The target was a CDI immunity protein domain-containing protein.

Target sequence: MTAQEMFESMGFKKDKFDYFGLDRFIYKKPIVYEEEYLYTFVVLFDKEQKITTVYHDEYSENYDLCYDEPPAVDMELLKAINQQCKELGWM

Starting nanobody, numbered sequentially along the chain: QWQLVESGGGLVQAGGSLRLSCTASGFTFSRRANGWYRQTAGNEREWVALIITAGIIYYADSVKGRFTISRDNAKNTVYLQMNSLKPEDTAVYYCTAGYQIHLGNEEKQYWGQGTPVTVSS

Here is the predicted structure of the unmutated complex.
């Protein structure tokens, strides 16, 4: 199973993050609670620095000033991240 | 209502230094990617330095080793330390803030009004 297939099975979509010629890509998933959009959960892969970052982005107005929970990585997401690192040759 | 206020621009001799500041109100920099762009007369704005949500920093090749972006979350302020200035650094400098996913989309960024920098030879 490819990393992209693993991420997509969890509701993420792959997107380019190559603005300004930077060599990056992301997987992103909108987070909705009781049919209300809250924020986007993002996993970024920086191919130049060989790092992965996980963050919340694109907050709804209701959460922009109040929400400060850090993103969590469960075992399913950790496995997908690990597979992506293998495919990139980082491991 | 959000607001970005730049300061620290001015006239400086080549080889000199300036420190630009940008303070936000109405939103927090720590939840945004922050950047400095510059625009010379008759040209499009170009990015200079970026600091993303996780604190990772990127510089344009033309300023690497001379410019340093930093962020003070307690003051809701981002800085651009400009050293070893050259006449070609003369421009109006703009600070920006926006969600990291929107980098490259100028319409979805918050923009300051700009602070002029002139580097004389």
């Amino acid at each position: 199973m490819t990393a992209q297939e693993m991420f997509e099975s969890m509701g993420f979509k792959k997107d380019k993050f190559d603005y300004f010629g930077l060599d990056r890509f992301i997987y992103k998933k909108p987070i909705v609670y009781e049919e209300e959009y809250l924020y986007t959960f993002v996993v970024l892969f920086d191919k130049e620095q060989k790092i992965t970052t996980v963050y919340h982005d694109e907050y709804s107005e209701n959460y922009d000033l109040c929400y400060d929970e850090p993103p969590a990585v469960d075992m399913e997401l950790l496995k997908a991240i690990n597979q992506q690192c293998k495919e990139l040759g980082w491991m | 209502q959000w607001q970005l206020v730049e300061s620290g621009g001015g006239l400086v001799q080549a080889g000199g230094s300036l420190r630009l500041s940008c303070t936000a109100s109405g939103f927090t920099f720590s939840r945004r990617a922050n950047g400095w762009y510059r625009q010379t007369a008759g040209n499009e704005r170009e990015w200079v330095a970026l600091i993303i949500t996780a604190g990772i920093i990127y510089y344009a090749d033309s300023v690497k080793g001379r410019f340093t972006i930093s962020r003070d979350n307690a003051k809701n302020t981002v800085y651009l330390q400009m050293n070893s200035l050259k006449p070609e650094d003369t421009a109006v400098y703009y600070c920006t803030a926006g969600y990291q996913i929107h980098l490259g989309n100028e319409e979805k960024q918050y923009w300051g009004q700009g602070t002029p920098v002139t580097v004389s030879s």

All structures, and all judgments of whether a substitution strengthened, weakened or preserved binding, were computed rather than measured.

The first variant, Ile101Leu in the binder's CDR3, was a predicted gain for binding. Isoleucine had rested against the target's Ile26, Lys28 and Glu58. Leucine kept Glu58 and the backbone hydrogen bond to target Asp57, but otherwise packed against Thr40, Val42 and Asp57. The two side chains are the same size, so the benefit probably came from shape: branching farther from the backbone may have suited this strand surface better. This variant became the incumbent, the best design so far and the basis for the next substitutions.

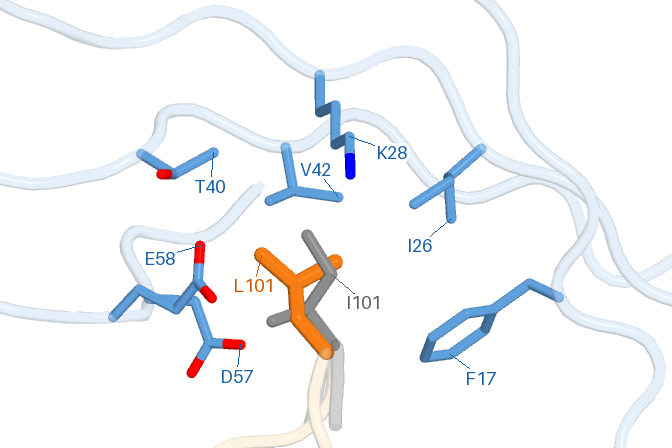
Ile101Leu, with the old side chain gray, the new one orange, and target residues, including Ile26, Thr40 and Val42, blue. Dashes in these pictures mark polar contacts in a single prediction; the text goes by what most predictions agree on, which may be fewer bonds.

The Ile56Thr + Leu101Arg variant was predicted to be a far weaker binder than the incumbent. Ile56, in CDR2, had lain against target Ile51 and Thr53, but the variant could not be placed reliably on the target, so its contacts were unknown. Both substitutions put polar groups where hydrocarbon had packed, a plausible cost that could not be divided between them here.

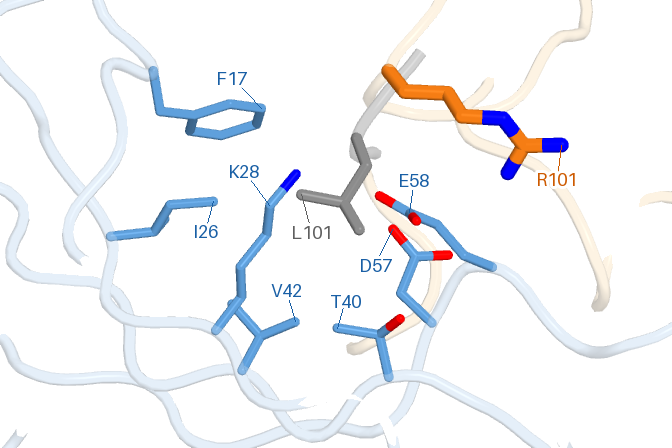
Leu101Arg, with target residues including Thr40, Val42, Asp57 and Glu58.

With Tyr99Arg in CDR3, the binder was expected to bind worse. Arginine lay along target Asp57, Glu58 and Tyr59 as tyrosine had, without forming a salt bridge to either acid. Elsewhere, binder Arg31 lost its salt bridge to target Asp68, and binder His102 came off Glu58. Placing a positive charge beside acidic residues was apparently not enough.

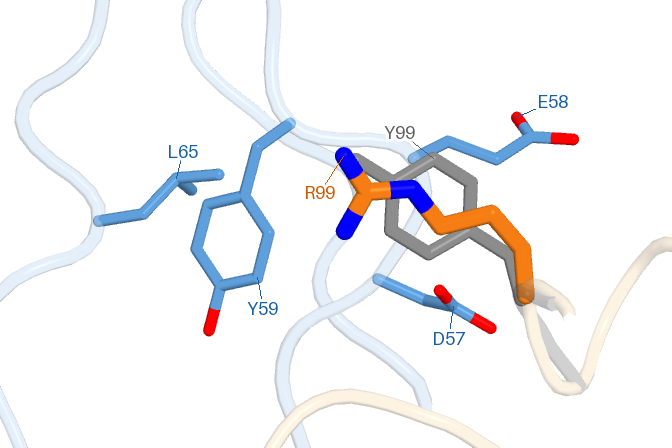
Tyr99Arg beside target Asp57, Glu58, Tyr59 and Leu65.

Tyr99Arg + Leu101Val would probably have compromised binding, according to the prediction. Arg99 held only target Glu58, while the shorter valine gave up leucine's contacts and merely grazed target Phe20. The binder shifted, bringing its Asn105 against target Tyr19. Valine may have been too short to anchor the loop, although Tyr99Arg was already unfavorable alone.

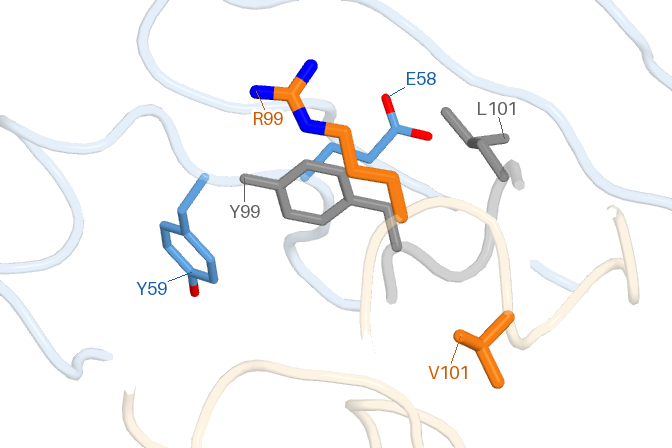
Tyr99Arg + Leu101Val near target Glu58 and Tyr59, with the old binder laid onto the new pose.

Ile56Thr alone amounted to a loss for modelled binding. Threonine still touched target Ile51 but no longer reached Thr53. It branches next to the backbone as isoleucine does, yet is shorter and carries a hydroxyl, so either lost reach or added polarity could have been responsible.

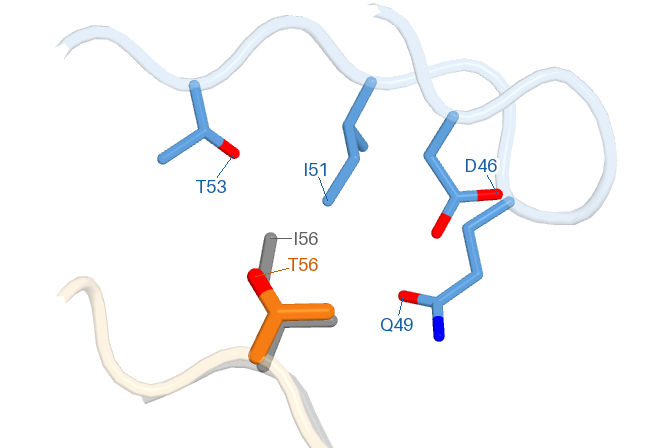
Ile56Thr among target Asp46, Gln49, Ile51 and Thr53.

The Arg31Trp + Gln100Tyr variant was computed to be a weaker binder than the incumbent. In CDR1, tryptophan retained target Leu65 but lost Tyr59 and the salt bridge to Asp68. In CDR3, tyrosine traded glutamine's hydrogen bond to target Tyr55 for one to Arg24 and extended its packing to Phe17, Arg24 and Leu44. The lost charge pair may have outweighed the added packing, but neither substitution was isolated.

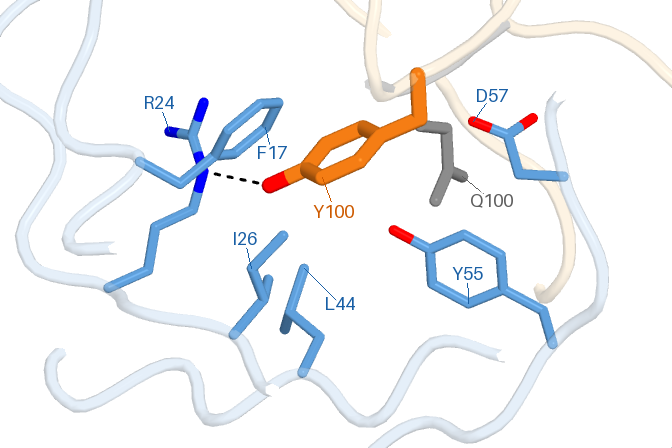
Gln100Tyr with target residues including Phe17, Arg24, Leu44 and Tyr55.

Once Ile56Leu + Tyr99Gln was made, the binder was predicted to bind worse. Leu56 preserved the packing with target Ile51 and Thr53. Gln99 touched target Glu58 and hydrogen-bonded to its backbone, but left Asp57 and Tyr59, and binder His102 lost Glu58. New contacts elsewhere, including binder Leu101 with target Phe17, did not compensate. The missing ring was the likelier cause, though the pairing left this open.

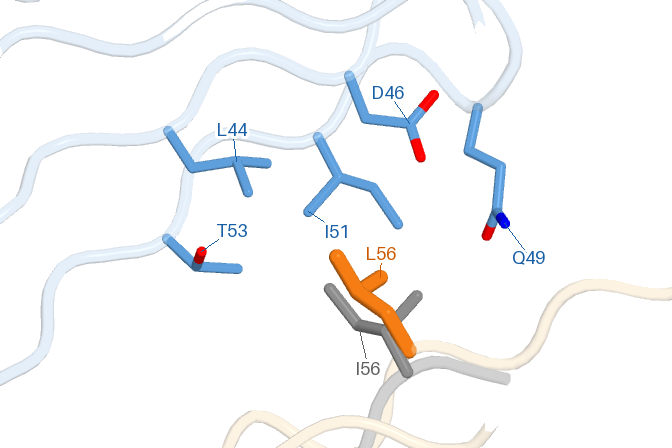
Ile56Leu with target residues including Ile51 and Thr53.

Ile56Val left predicted binding essentially untouched, and the incumbent kept its isoleucine. Like threonine, valine contacted target Ile51 and lost Thr53. Since valine and threonine are nearly the same shape, the comparison suggested that threonine's trouble had been its hydroxyl beside a nonpolar neighbor.

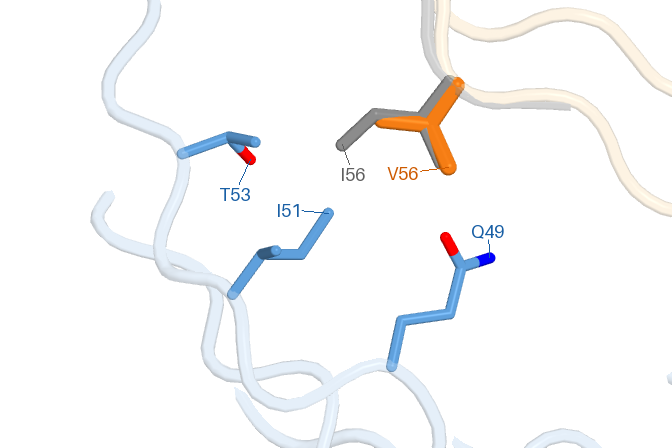
Ile56Val beside target Gln49, Ile51 and Thr53.

Tyr99His came out as a computed loss for binding. Histidine maintained the packing along target Asp57, Glu58 and Tyr59 and even added a hydrogen bond to Asp57. The contacts did not explain the result; perhaps the smaller ring covered this surface less well.

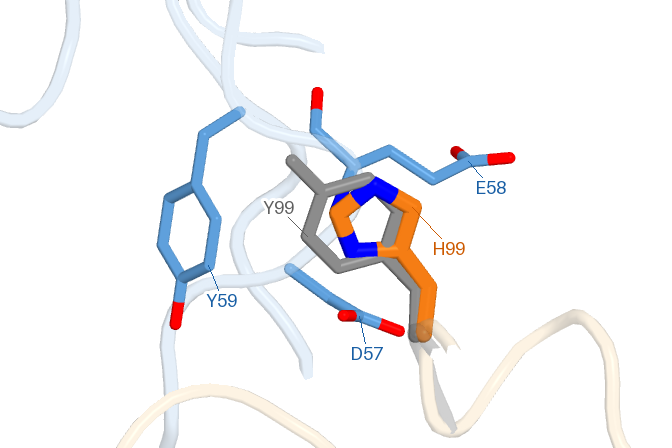
Tyr99His against target Asp57, Glu58 and Tyr59.

The Tyr99Asn variant was modelled as a weaker binder than the incumbent. The small amide reached target Asp57 and Glu58 but not Tyr59. Together with the arginine and histidine results, this suggested a preference for a large aromatic ring at binder position 99.

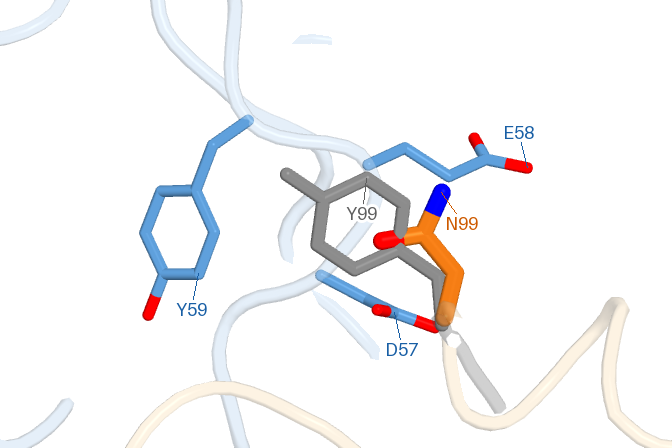
Tyr99Asn with target Asp57, Glu58 and Tyr59.

With Tyr99Arg + Leu101Asp, the binder was expected to bind far worse. No dependable bound arrangement emerged, so contacts could not be compared. In leucine's place, aspartate would have brought a negative charge against the target's nonpolar Val42 and acidic Asp57 and Glu58, plausibly compounding the cost of Tyr99Arg.

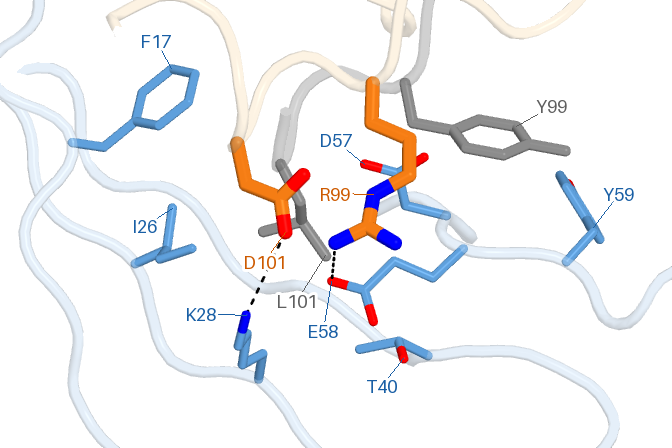
Tyr99Arg + Leu101Asp with target residues including Thr40, Asp57, Glu58 and Tyr59.

Arg31Lys + Ile52Thr would probably have improved binding greatly, by the computation, and this variant became the incumbent. Lysine kept target Tyr59 and the Asp68 salt bridge, exchanged Leu65 for Asp64, and hydrogen-bonded to the backbones of Asp64 and Tyr67. Target Asp64 also gained hydrogen bonds from binder Thr28 and a salt bridge from binder Arg32. In CDR2, Ile52 had only brushed target Arg24, and threonine made no lasting contact. Lysine's compact charged tip may have let CDR1 settle against the target's helix, although a contribution from Thr52 could not be excluded.

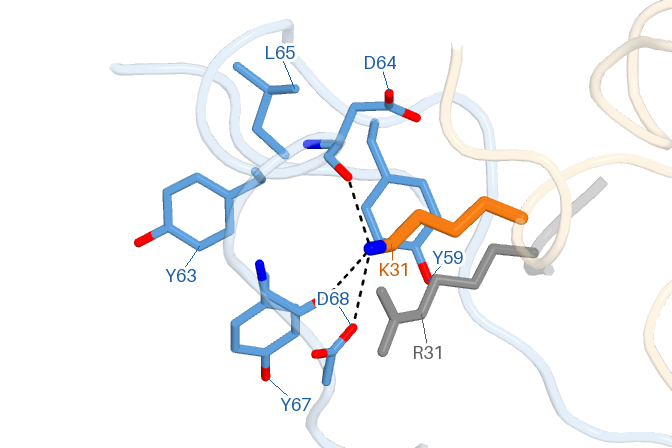
Arg31Lys with target residues including Tyr59, Asp64, Tyr67 and Asp68.

Leu50Phe + Ile57Thr, both in CDR2, was a predicted gain for binding, and both passed into the incumbent. Leu50 had scarcely reached target Arg24, whereas phenylalanine packed against Phe20 and Leu22, a nonpolar loop patch suited to an aromatic ring. Binder position 57 only skimmed target Gln49 before and after, and binder Leu103 gained contact with target Phe17. The ring offered the readier explanation, but it was not tested alone.

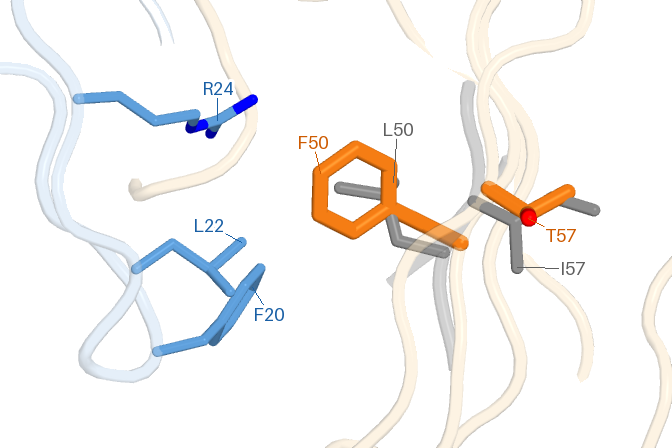
Leu50Phe + Ile57Thr with target Phe20, Leu22 and Arg24.

The Lys31Arg variant was computed to be a weaker binder than the incumbent. Arginine retained only target Tyr59, and the bonds from binder Thr28 and Arg32 to target Asp64 disappeared. Because binder Thr52 stayed in place, this reversal isolated a benefit of lysine. Equal charge did not make the two side chains interchangeable, probably because arginine's broad tip fitted the site less well.

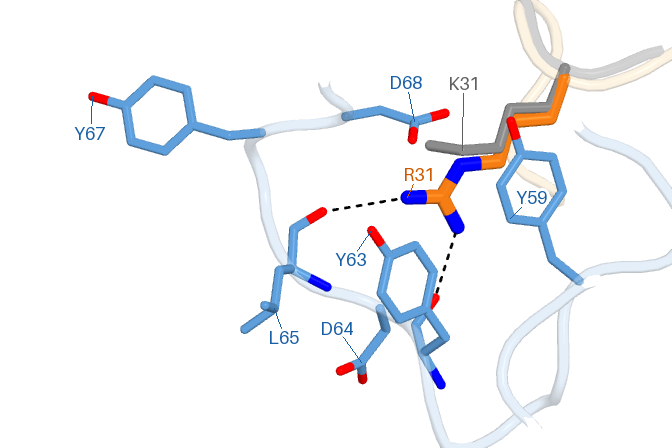
Lys31Arg with target residues including Tyr59, Asp64 and Asp68.

Given Phe50Arg + Leu103Phe, the binder was predicted to bind worse. Arg50 left target Phe20 and Leu22 and found no stable partner on the target. Phe103, in CDR3, moved from target Phe17 to Tyr19, Phe20, Leu22 and Arg24, while binder Thr28 and Lys31 lost hydrogen bonds to target Asp64. Covering the nonpolar patch from another loop apparently did not replace the original arrangement.

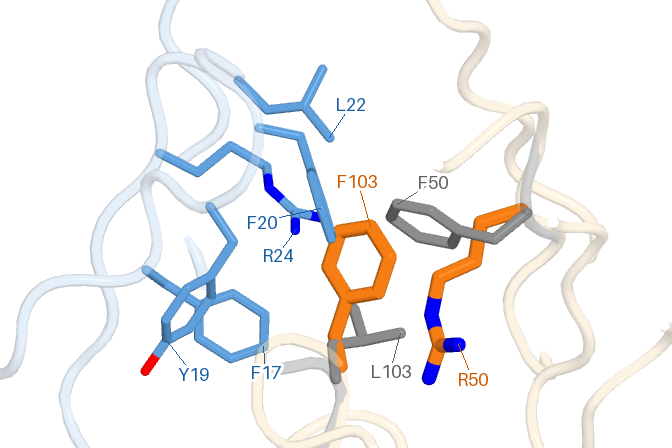
Phe50Arg + Leu103Phe with target Phe17, Tyr19, Phe20, Leu22 and Arg24.

Leu101Lys + Leu103Phe severely compromised modelled binding. Lys101 formed a salt bridge with target Asp15, but approached the like-charged Lys28 and abandoned Phe17, Thr40 and Val42. Phe103 moved to target Tyr19 and Phe20, binder Phe50 lost Phe20, and binder Lys31 rearranged, losing its salt bridge. The new charge pair seemed a poor exchange for leucine's packing, though both substitutions may have contributed.

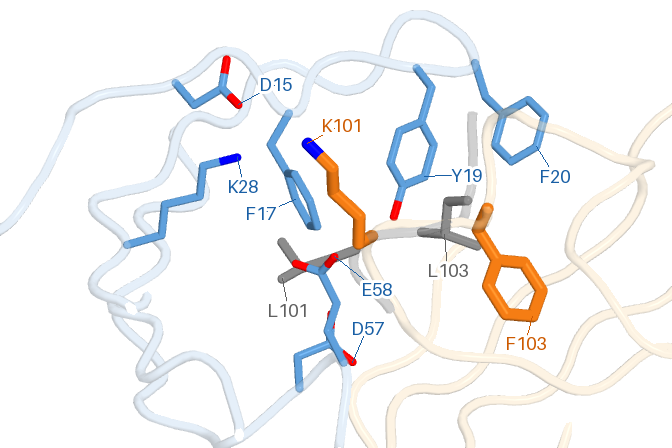
Leu101Lys + Leu103Phe with target residues including Asp15, Tyr19, Phe20 and Lys28.

Arg32Asn + Gln100Phe was a large loss for predicted binding. Asn32, in CDR1, lost the salt bridge to target Asp64, and binder Thr28 and Lys31 lost their hydrogen bonds to that residue too. Phe100 kept target Tyr55 and added Phe17, Val42 and Leu44. As with Gln100Tyr, broader packing came alongside a disrupted CDR1, so the worth of a ring at position 100 remained unknown.

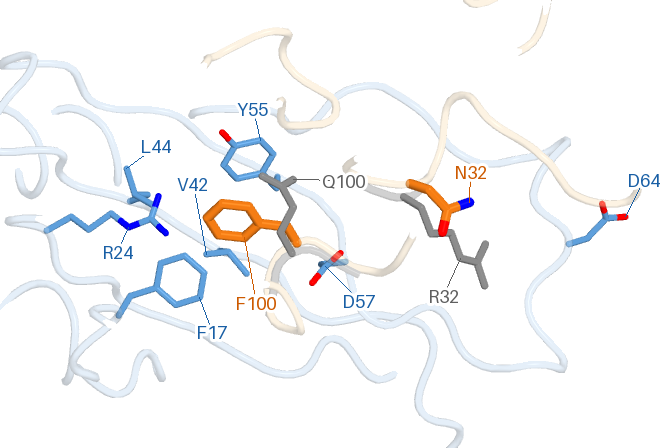
Arg32Asn + Gln100Phe with target residues including Phe17, Leu44, Tyr55 and Asp64.

The Lys31Asn variant was expected to be a weaker binder than the incumbent. Asparagine touched target Tyr59 and hydrogen-bonded to Asp64, but lacked lysine's bonds to the target backbone and its salt bridge to Asp68. Binder Thr28 also lost its bond to the Asp64 backbone. A short, neutral side chain seemed unable to span this site.

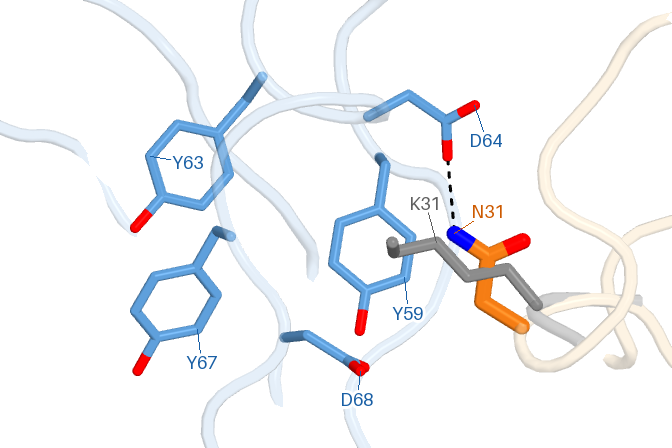
Lys31Asn with target Tyr59, Tyr63, Asp64, Tyr67 and Asp68.

With Thr57Ser + Leu101Asn, the binder was predicted to bind far worse. Ser57 gained a backbone hydrogen bond to target Gln49. Asn101 kept the backbone bond to target Asp57 but packed only against Tyr55. The binder shifted, and its Thr28 released target Asp64. Asparagine is close to leucine in size, which pointed to polarity as the problem, although serine's share was not separated.

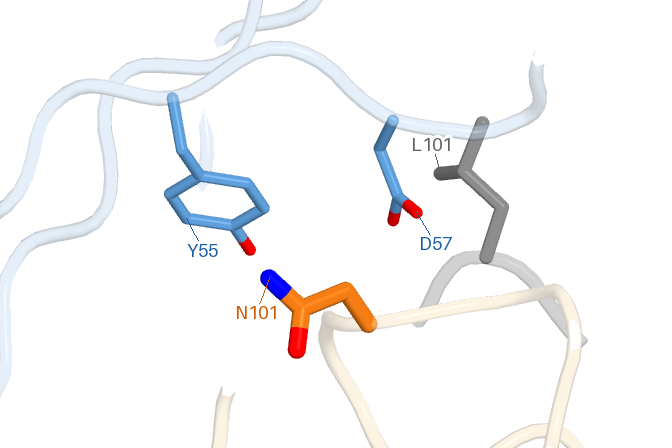
Leu101Asn near target Tyr55 and Asp57, with the old binder laid onto the new pose.

The best design overall carried Arg31Lys + Leu50Phe + Ile52Thr + Ile57Thr + Ile101Leu. It was predicted to bind far better than the start, with a confidently modelled interface.

Final sequence: QWQLVESGGGLVQAGGSLRLSCTASGFTFSKRANGWYRQTAGNEREWVAFITTAGITYYADSVKGRFTISRDNAKNTVYLQMNSLKPEDTAVYYCTAGYQLHLGNEEKQYWGQGTPVTVSS

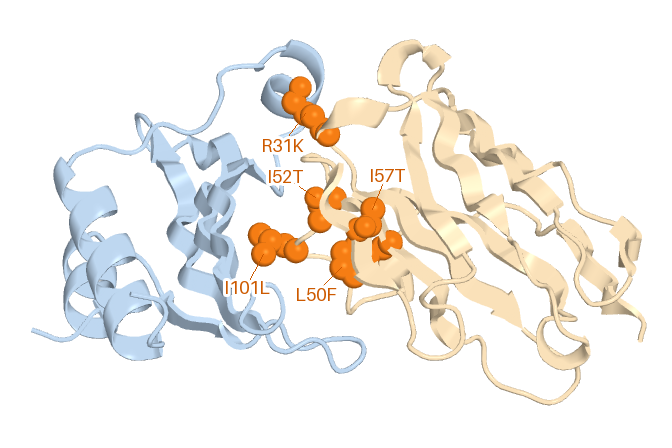
The final complex, with the target pale blue, the binder pale orange, and side chains that differ from the start as orange spheres.

The predictions favored a binder that met the target's Asp64 and Asp68 with a polar CDR1 network of Thr28, Lys31 and Arg32, with lysine preferred to arginine or asparagine at position 31. Over target Phe20 and Leu22 they favored aromatic packing, supplied by binder Phe50 alongside framework Tyr37 and Trp47. Against target Ile51, binder position 56 did best with a nonpolar side chain, either isoleucine or valine. In CDR3, they favored tyrosine at 99 along target Asp57 to Tyr59, and leucine at 101 against target Phe17, Thr40 and Val42, with backbone hydrogen bonds from binder positions 100 and 101 to Asp57.

They disfavored threonine at 56, each replacement tried for Tyr99 and, especially sharply, the variants carrying a charged or polar residue at 101, though these always included a second substitution. Added aromatic contacts at 100 or 103 never made up for the accompanying losses in the CDR1 network or the existing nonpolar packing.